# Substitutions in a minibinder against a toxin-activating lysine-acyltransferase

The target is the toxin-activating lysine-acyltransferase from Ascidiaceihabitans sp.

Target sequence: MGTNKTDVPTSEEFTSTLGKASWLLAQSALHKNMPVSWIEPNIMAPLMFKQLRVFTRGNQPLAFLTWGYVSFAVSERLKHPDYQIALTDWRSGPDVAVVECVSPFVDGEQFKINFLKEVEQAKAARI

Starting binder: SIEERIAELSREFVKENPYDESDPKYGEKLKEFLNRKLGVSSDFSVEQAAAYENEDGYVNFLILFKYKGFRRWLPVAVKLN

Folding the sequences together gives this model.
């Protein structure tokens, strides 16, 4: 998908999505004790790239997922749980990689699988 | 404003250093250029910068900087031709 010259979220879109993501982090046993500073590189950065998706039921947030368009080298580094994603990693290459999936109410693995299937289907449909 | 000064310098950077989509350090080079031109202090630093090209022939930068105690995001688009 191409982007506009400064295709970033509006201030209102940014704060609304950040609020939903933060609320989901608070529901997540894995994330609720993370330092607030974790949010800048892991939530705000992909939000600025429009690479964060909130899944909902009605208006109720259920999960969110972040992804990068990454190089092979970055995809390998992302396999290591201690790796701190850098701003440049999010748009480092052509490959889609799920970076975070926060799913406190339902199985997060299925969100990842379904998202990647959608990506593959979208690539096939462009032909 | 500091944002306008950063944007001006980013345009200067692209003129002096043509965008190279194969250079994974292009954004880091912008960060270093901005820090050199503006000076790093307790009140200012560019913390990270990323570069990517879009379909309209622009290079886009996303710049994270610290200014007077606040960390701020600045998108900058520079036309390549």
């Amino acid at each position: 998908m191409g982007t506009n010259k400064t295709d970033v979220p509006t201030s209102e879109e940014f704060t609304s999505t950040l609020g939903k993501a933060s609320w989901l982090l608070a529901q997540s046993a894995l994330h609720k004790n993370m330092p607030v500073s974790w949010i800048e590189p892991n939530i705000m950065a992909p939000l600025m790239f429009k690479q964060l998706r909130v899944f909902t039921r009605g208006n109720q947030p259920l999960a969110f997922l972040t992804w990068g368009y990454v190089s092979f080298a970055v995809s390998e580094r992302l396999k290591h749980p201690d790796y701190q994603i850098a701003l440049t990693d999010w748009r480092s290459g052509p490959d889609v990689a799920v970076v975070e999936c926060v799913s406190p109410f339902v199985d997060g693995e299925q969100f990842k699988i379904n998202f990647l299937k959608e990506v593959e289907q979208a690539k096939a449909a462009r032909i | 404003s500091i944002e306008e000064r950063i944007a001006e310098l980013s345009r200067e950077f692209v003129k002096e250093n043509p965008y190279d989509e194969s250079d994974p350090k292009y954004g880091e080079k912008l960060k270093e250029f901005l820090n050199r031109k503006l000076g790093v202090s307790s009140d200012f630093s560019v913390e990270q910068a990323a570069a990517y090209e879009n379909e309209d022939g622009y290079v886009n930068f996303l710049i994270l900087f610290k200014y007077k105690g606040f960390r701020r995001w600045l998108p900058v688009a520079v036309k390549l031709n």

None of these binders has been made or assayed, so all structures and binding effects are predictions.

## Round 1: A50E, Y58F, A77D

On the binder's first strand, Ala50 sits against target Leu87 and Thr88. Tyr58 (second strand) meets target Lys5, and Ala77 (third strand) grazes Lys5 and Thr6. With these substitutions, predicted binding appears greatly diminished. The variant cannot be placed reliably, perhaps because a charged glutamate fits poorly beside target Leu87.

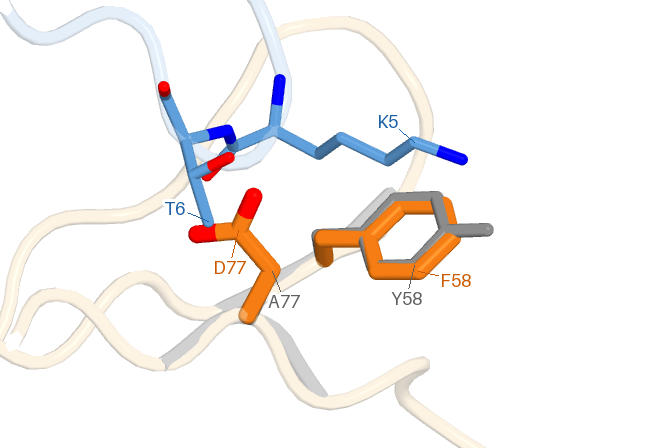
A77D and Y58F overlaid on the earlier pose near target Lys5 and Thr6, with old side chains gray, new ones orange and target residues blue. Here and below, any dashes link polar atoms that lie close in one sampled model; only those that persist from model to model count as bonds in the text.

## Round 2: A49V, R71I, V76I

Binder Arg71, on the third strand, forms a salt bridge with target Glu40, while Ala49 and Val76 only brush target Leu87 and Thr6, respectively. This variant is predicted to bind far less avidly than the current lead, still the starting design. No dependable complex emerges. Isoleucine cannot pair with a carboxylate, making R71I a plausible culprit.

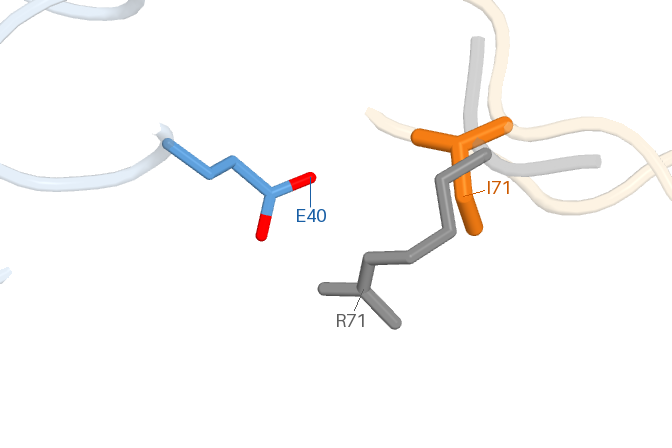
R71I beside target Glu40.

## Round 3: A49S, N54W, L64I

Binder Leu64, on the second strand, rests against target Glu40. Ala49 and Asn54 skim target Leu87 and Lys5, respectively. Flag on this trio: possible large affinity loss in the prediction. Its placement is uncertain, so contacts cannot explain the result, though tryptophan may be too bulky beside the target's N-terminal loop.

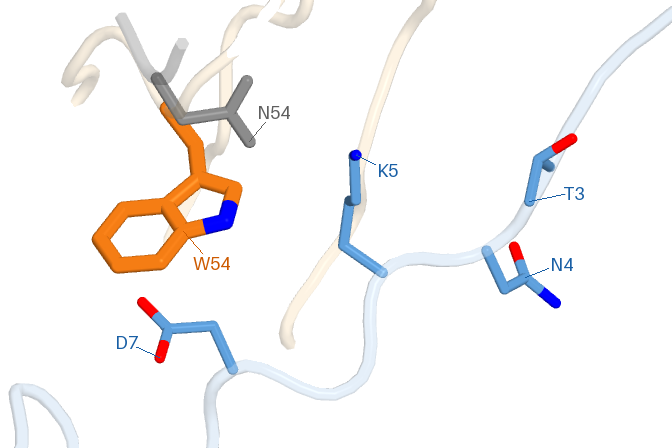
N54W near target Thr3, Asn4, Lys5 and Asp7.

## Round 4: A49G, A77P

Both binder alanines make only marginal contact, Ala49 with target Leu87 and Ala77 with target Lys5 and Thr6. Summary for the pair: a major predicted setback. No trustworthy binding mode is found. Glycine adds flexibility and proline removes a backbone hydrogen bond donor, so either could unsettle its strand.

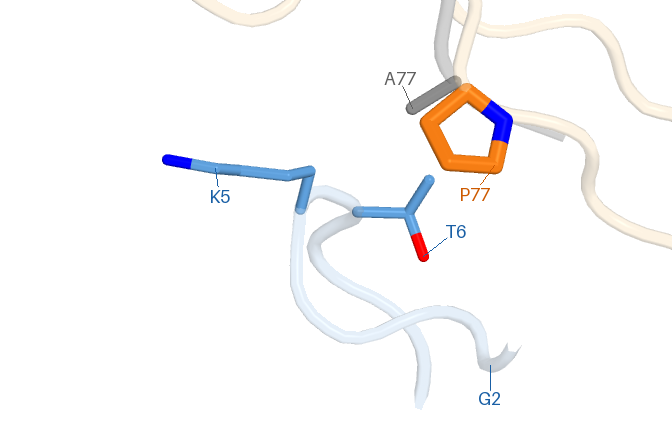
A77P near target Gly2, Lys5 and Thr6.

## Round 5: Y58V, L62A, L64M

Along the binder's second strand, Tyr58 touches target Lys5, Leu62 covers target Met48, Phe49 and Leu87, and Leu64 meets target Glu40. Relative to the current lead, the set is expected to be highly detrimental to binding. The variant has no reliable placement. Alanine probably leaves that hydrophobic patch underfilled.

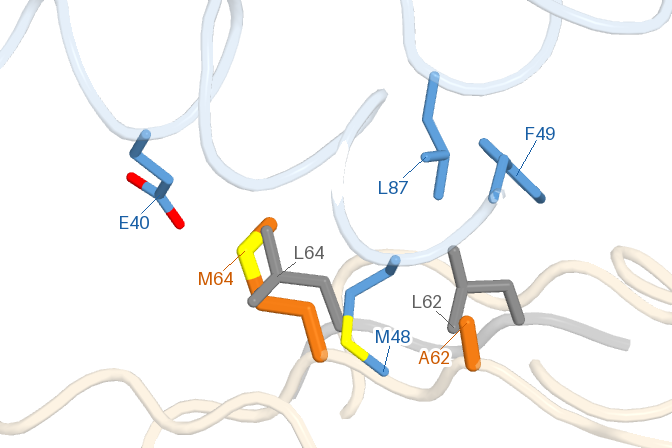
L62A and L64M with target Glu40, Met48, Phe49 and Leu87.

## Round 6: N54T, W73F, A77E

Binder Trp73, on the third strand, spans target Met44, Ala45, Met48 and Leu87, while Asn54 and Ala77 graze the target's N-terminal loop. Introduced together, these substitutions improve predicted affinity, and the variant becomes the current lead.

The binder shifts. Phe73 keeps target Met44, Ala45 and Met48 but trades Leu87 for Glu40. Thr54 brushes target Asp7, and Glu77 sits near it despite their like charges. Binder Tyr58 and Pro75 let go of target Lys5 and Thr6, respectively. The smaller ring may seat better against the target's helical surface, though its effect is not isolated.

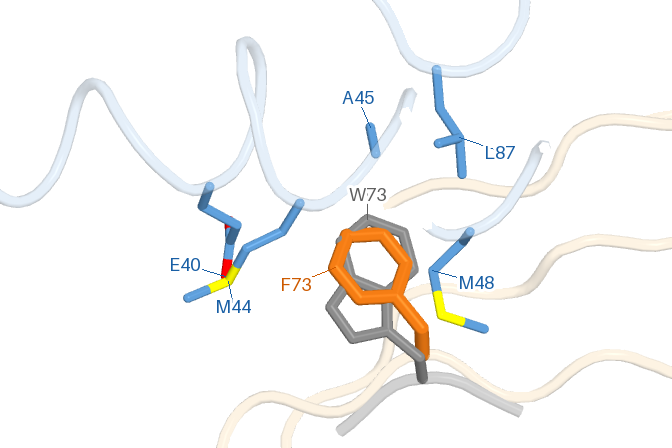
W73F with target Glu40, Met44, Ala45, Met48 and Leu87.

## Round 7: R11E, Y58K, L62I

Binder Arg11, in the first helix, and Tyr58 have no persistent target contact, while Leu62 lies against target Met48, Phe49 and Leu87. With these substitutions, modelled binding appears enhanced, and all three carry forward.

Ile62 keeps the same partners, Glu11 and Lys58 find no steady ones, and binder Pro75 picks up target Met48. The contacts explain little here. Isoleucine's preference for strands may help while keeping the patch covered.

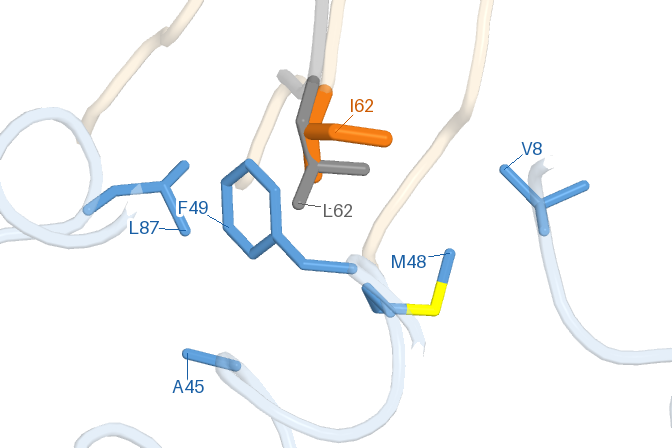
L62I among target Val8, Ala45, Met48, Phe49 and Leu87.

## Round 8: N60V, P75G

Binder Asn60, on the second strand, skims target Asp7 and Val8. Pro75, on the third, presses against target Val8 and Met48. The variant is predicted to bind more avidly than the current lead and replaces it.

Val60 now rests on target Asp7, and Gly75 only grazes the proline's former partners. Elsewhere in the binder, Lys58 gains a salt bridge to target Asp7, Glu77 hydrogen bonds to that residue's backbone, and Glu55 settles against target Arg126. Removing a proline from the strand may let the sheet fit more closely, and strand-friendly valine could also contribute.

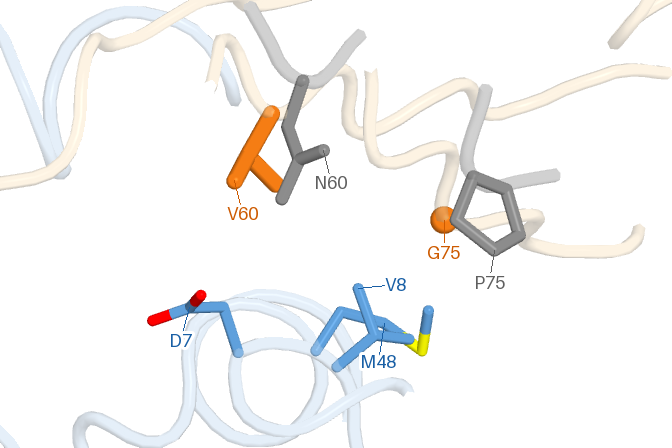
P75G and N60V with target Asp7, Val8 and Met48.

## Round 9: Y52A, K58I, F73K

Binder Tyr52, on the first strand, lies against target Phe49 and Arg91. Lys58 pairs with target Asp7, and Phe73 covers target Glu40, Met44, Ala45 and Met48. Flag on this set: possible steep loss of predicted affinity. No credible complex results. Losing two aromatic rings and a salt bridge, while putting a charge against methionines, is probably too much.

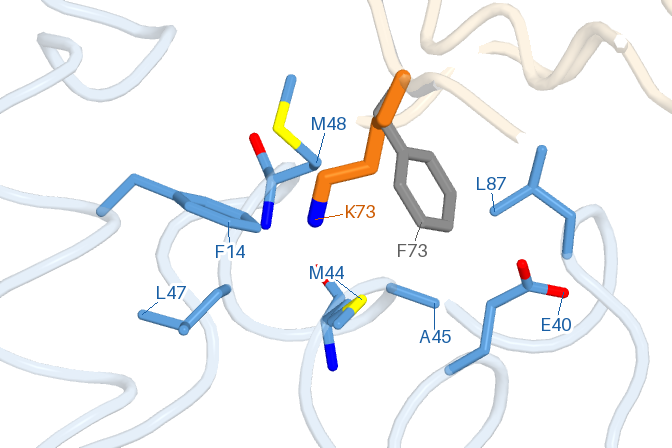
F73K overlaid on the earlier pose near target Glu40, Met44, Ala45 and Met48.

## Round 10: Y52F, E55A, E77F

Binder Tyr52 touches target Phe49 and Arg91, and loop residue Glu55 forms a salt bridge with target Arg126. Glu77 lies along target Lys5, Asp7 and Val8, hydrogen bonding to the backbone of the latter two. Summary for these substitutions: a large computed setback.

The binder shifts. Phe52 keeps its partners, Ala55 makes a backbone hydrogen bond with target Thr6, and Phe77 retains only target Val8. Binder Lys58 and Val60 both lose target Asp7. The two glutamates probably helped hold the binder in position through polar contacts that their replacements' side chains cannot make.

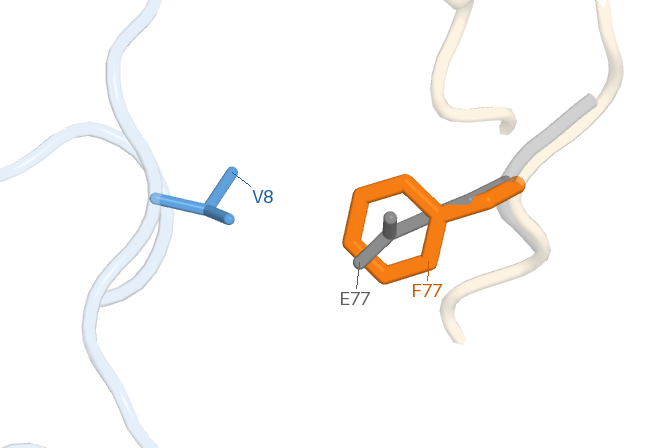
E77F near target Val8, with the old binder overlaid on the new pose.

## Round 11: E55Q, F73A, L74I

Binder Glu55 pairs with target Arg126, Phe73 covers the target's helical patch, and neighbouring Leu74 grazes target Met48. Relative to the current lead, this combination is predicted to be strongly detrimental to binding.

Gln55 scarcely reaches Arg126, Ala73 keeps only Met48, and Ile74 remains marginal. Binder Leu64 moves from target Glu40 to Leu87, and binder Gln48 loses its hydrogen bond to the Leu87 backbone. The missing ring and salt bridge are the likely costs.

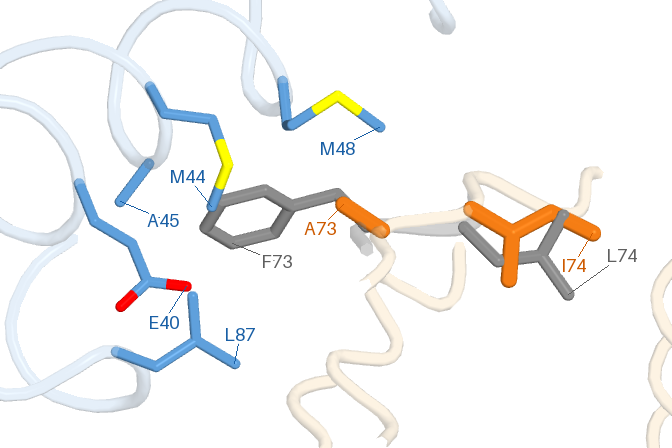
F73A and L74I with target Glu40, Met44, Ala45, Met48 and Leu87.

## Round 12: Q48M, R71K, F73Y

Binder Gln48, on the first strand, hydrogen bonds to the backbone of target Leu87. Arg71 pairs with and leans on target Glu40, at the edge of the patch under Phe73. Introduced into the binder, these substitutions compromise predicted affinity.

Met48 of the binder touches Leu87 without the hydrogen bond, Lys71 keeps only the salt bridge, and Tyr73 adds a hydrogen bond to Glu40. Binder Glu77 gains target Thr6, but Glu55, Ile62 and Leu64 lose close contact with target Arg126, Leu87 and Glu40, respectively. Those scattered losses seem to outweigh the gains.

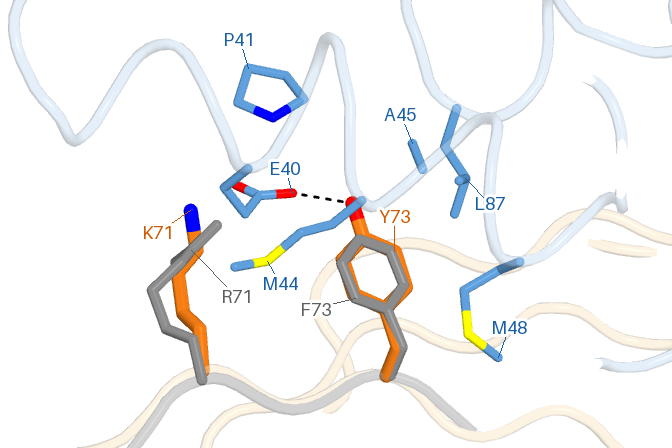
F73Y and R71K near target Glu40, Pro41, Met44 and Met48.

## Round 13: Y52A, F73Y

Binder Tyr52 contacts target Phe49 and Arg91, while Phe73 sits on the target's helical patch. In the presence of this pair, modelled binding appears sharply diminished.

Tyr73 hydrogen bonds to the backbone of target Glu40 and reaches Leu87, but Ala52 keeps only Arg91. Binder Ala50 also loses Phe49, Glu55 loosens from target Arg126, and the bridge from Lys58 to target Asp7 breaks. Uncovering Phe49 is a likely cause, although Tyr73 may share the blame.

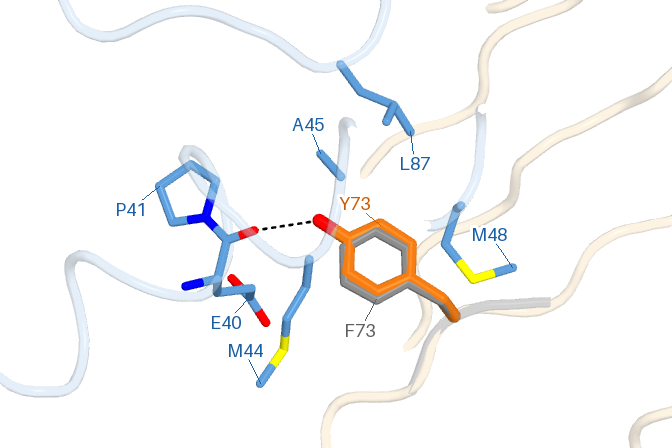
F73Y with target Glu40, Met44, Ala45, Met48 and Leu87.

## Round 14: Y52R, T54N, E77D

Binder Tyr52 meets target Phe49 and Arg91, Thr54 rests on target Asp7, and Glu77 holds the target backbone at Asp7 and Val8. This variant is expected to bind much less avidly than the current lead.

Arg52 keeps both partners but brings positive charge beside Arg91. Asn54 gains a hydrogen bond to Asp7, while Asp77 only skims the loop. Binder Lys58 loses its salt bridge, and Glu55 loosens from target Arg126. Repulsion at position 52 and shorter reach at 77 probably both matter.

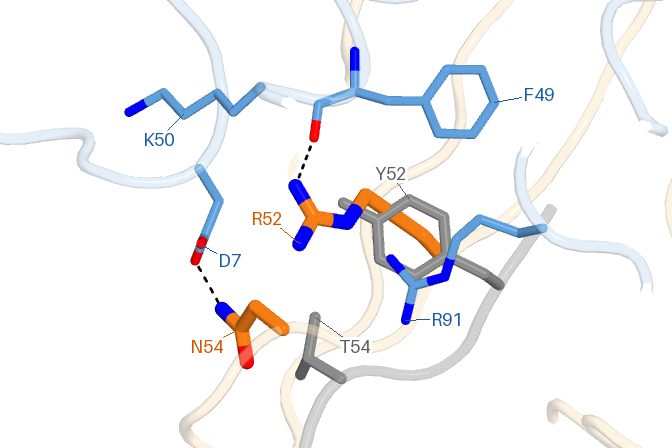
Y52R and T54N with target Asp7, Phe49, Lys50 and Arg91.

## Round 15: A49L, F73L, E77Y

Binder Ala49 brushes target Leu87 and Thr88, Phe73 covers the helical patch, and Glu77 grips the target's N-terminal loop. Flag on these three: possible major drop in computed affinity.

Leu49 stays peripheral, Leu73 loses target Glu40, and Tyr77 makes no lasting contact. Binder Glu55 again loosens from target Arg126. Releasing the loop is a plausible main cost, possibly compounded by leucine's smaller footprint at 73.

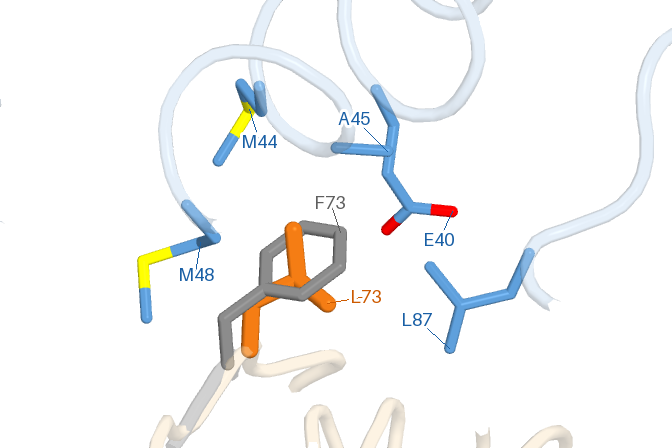
F73L with target Glu40, Met44, Ala45, Met48 and Leu87.

## Round 16: A51D, I62Y, G75D

Binder Ile62 nestles against target Met48, Phe49 and Leu87. Ala51 lightly touches target Arg91, as Gly75 does target Val8 and Met48. Summary for this set: a severe predicted setback. The binder cannot be positioned with confidence. Tyrosine may overfill the hydrophobic patch, and Asp75 would put a charge among nonpolar neighbours.

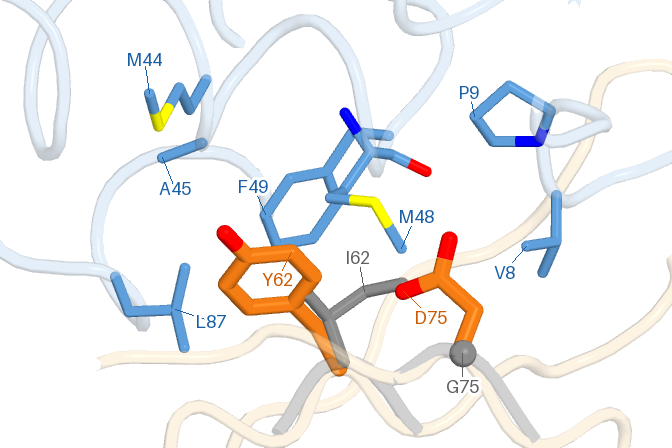
I62Y and G75D overlaid on the earlier pose near target Val8, Met48, Phe49 and Leu87.

## Round 17: I62T, L64M, F73Y

Binder Ile62 and Phe73 share the hydrophobic surface around target Met48, and Leu64 touches target Glu40. Relative to the current lead, these substitutions are predicted to be very detrimental to binding. No reliable binding mode appears. Threonine keeps isoleucine's branching but is smaller and polar, which probably suits this surface poorly, though the other substitutions may contribute.

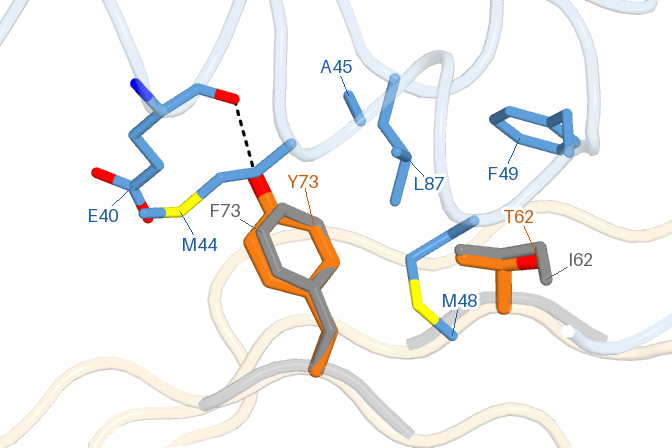
F73Y and I62T near target Glu40, Met44, Met48, Phe49 and Leu87.

## Round 18: E55S, L64Y

Binder Glu55 pairs with target Arg126, and Leu64 leans on target Glu40. Introduced into the current lead, this pair compromises modelled affinity.

Ser55 has no steady partner. Tyr64 touches Glu40 and hydrogen bonds to it, but binder Arg71 loses its salt bridge there. The new hydrogen bond seems a poor trade for the charge pairs.

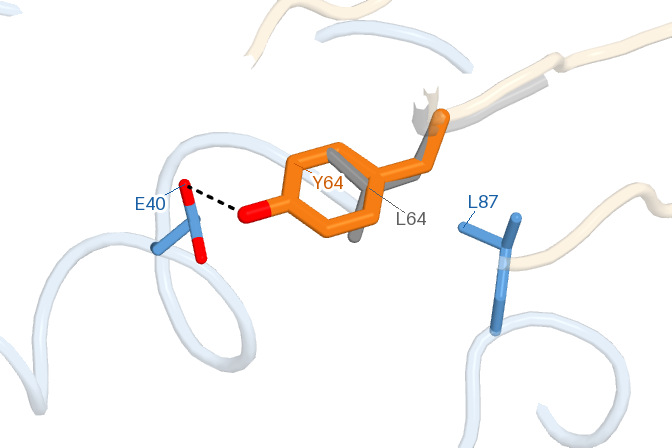
L64Y with target Glu40 and Leu87.

## What this target wants from a binder

The best design comes from round 8 and is predicted to bind far better than the start, with a confidently modelled interface. It carries R11E, N54T, Y58K, N60V, L62I, W73F, P75G and A77E.

Final binder: SIEERIAELSEEFVKENPYDESDPKYGEKLKEFLNRKLGVSSDFSVEQAAAYETEDGKVVFIILFKYKGFRRFLGVEVKLN

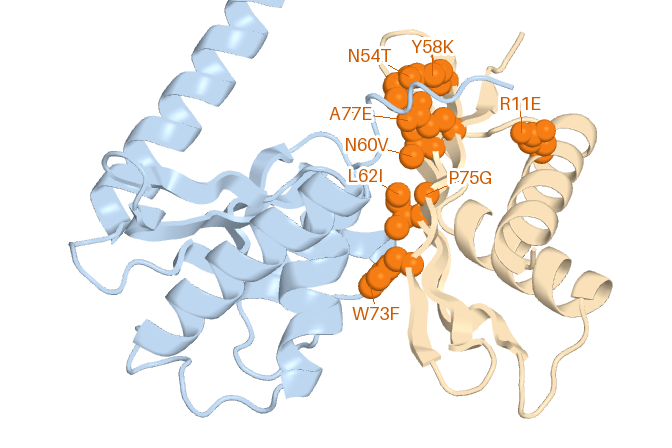
The final complex, with the target pale blue, the binder pale orange and side chains that differ from the start as orange spheres.

Every round combines substitutions, so preferences at single positions are inferences. The predictions favor a sheet with a hydrophobic centre: Ile62 against target Met48, Phe49 and Leu87, and Phe73 across target Glu40, Met44, Ala45 and Met48. Beside these, the binder's small Ala50 and aromatic Tyr52 cover target Phe49. Valine at binder position 60 with glycine at 75 is preferred to the original asparagine and proline.

Around that centre, the predictions favor polar side chains with the charge and reach to meet their partners. Binder Arg71, Lys58 and Glu55 pair with target Glu40, Asp7 and Arg126, respectively, and binder Leu64 also rests against Glu40. Binder Gln48 hydrogen bonds to the target backbone at Leu87, and Glu77 does so at Asp7 and Val8 despite the nearby like charge.

The predictions disfavor variants that put a small, polar or oversized residue at binder position 62, replace Tyr52 or Phe73, shorten Glu77 or make it aromatic, or give up the salt bridges. An extra hydrogen bond to target Glu40 does not make up for the accompanying losses in any variant that gains one.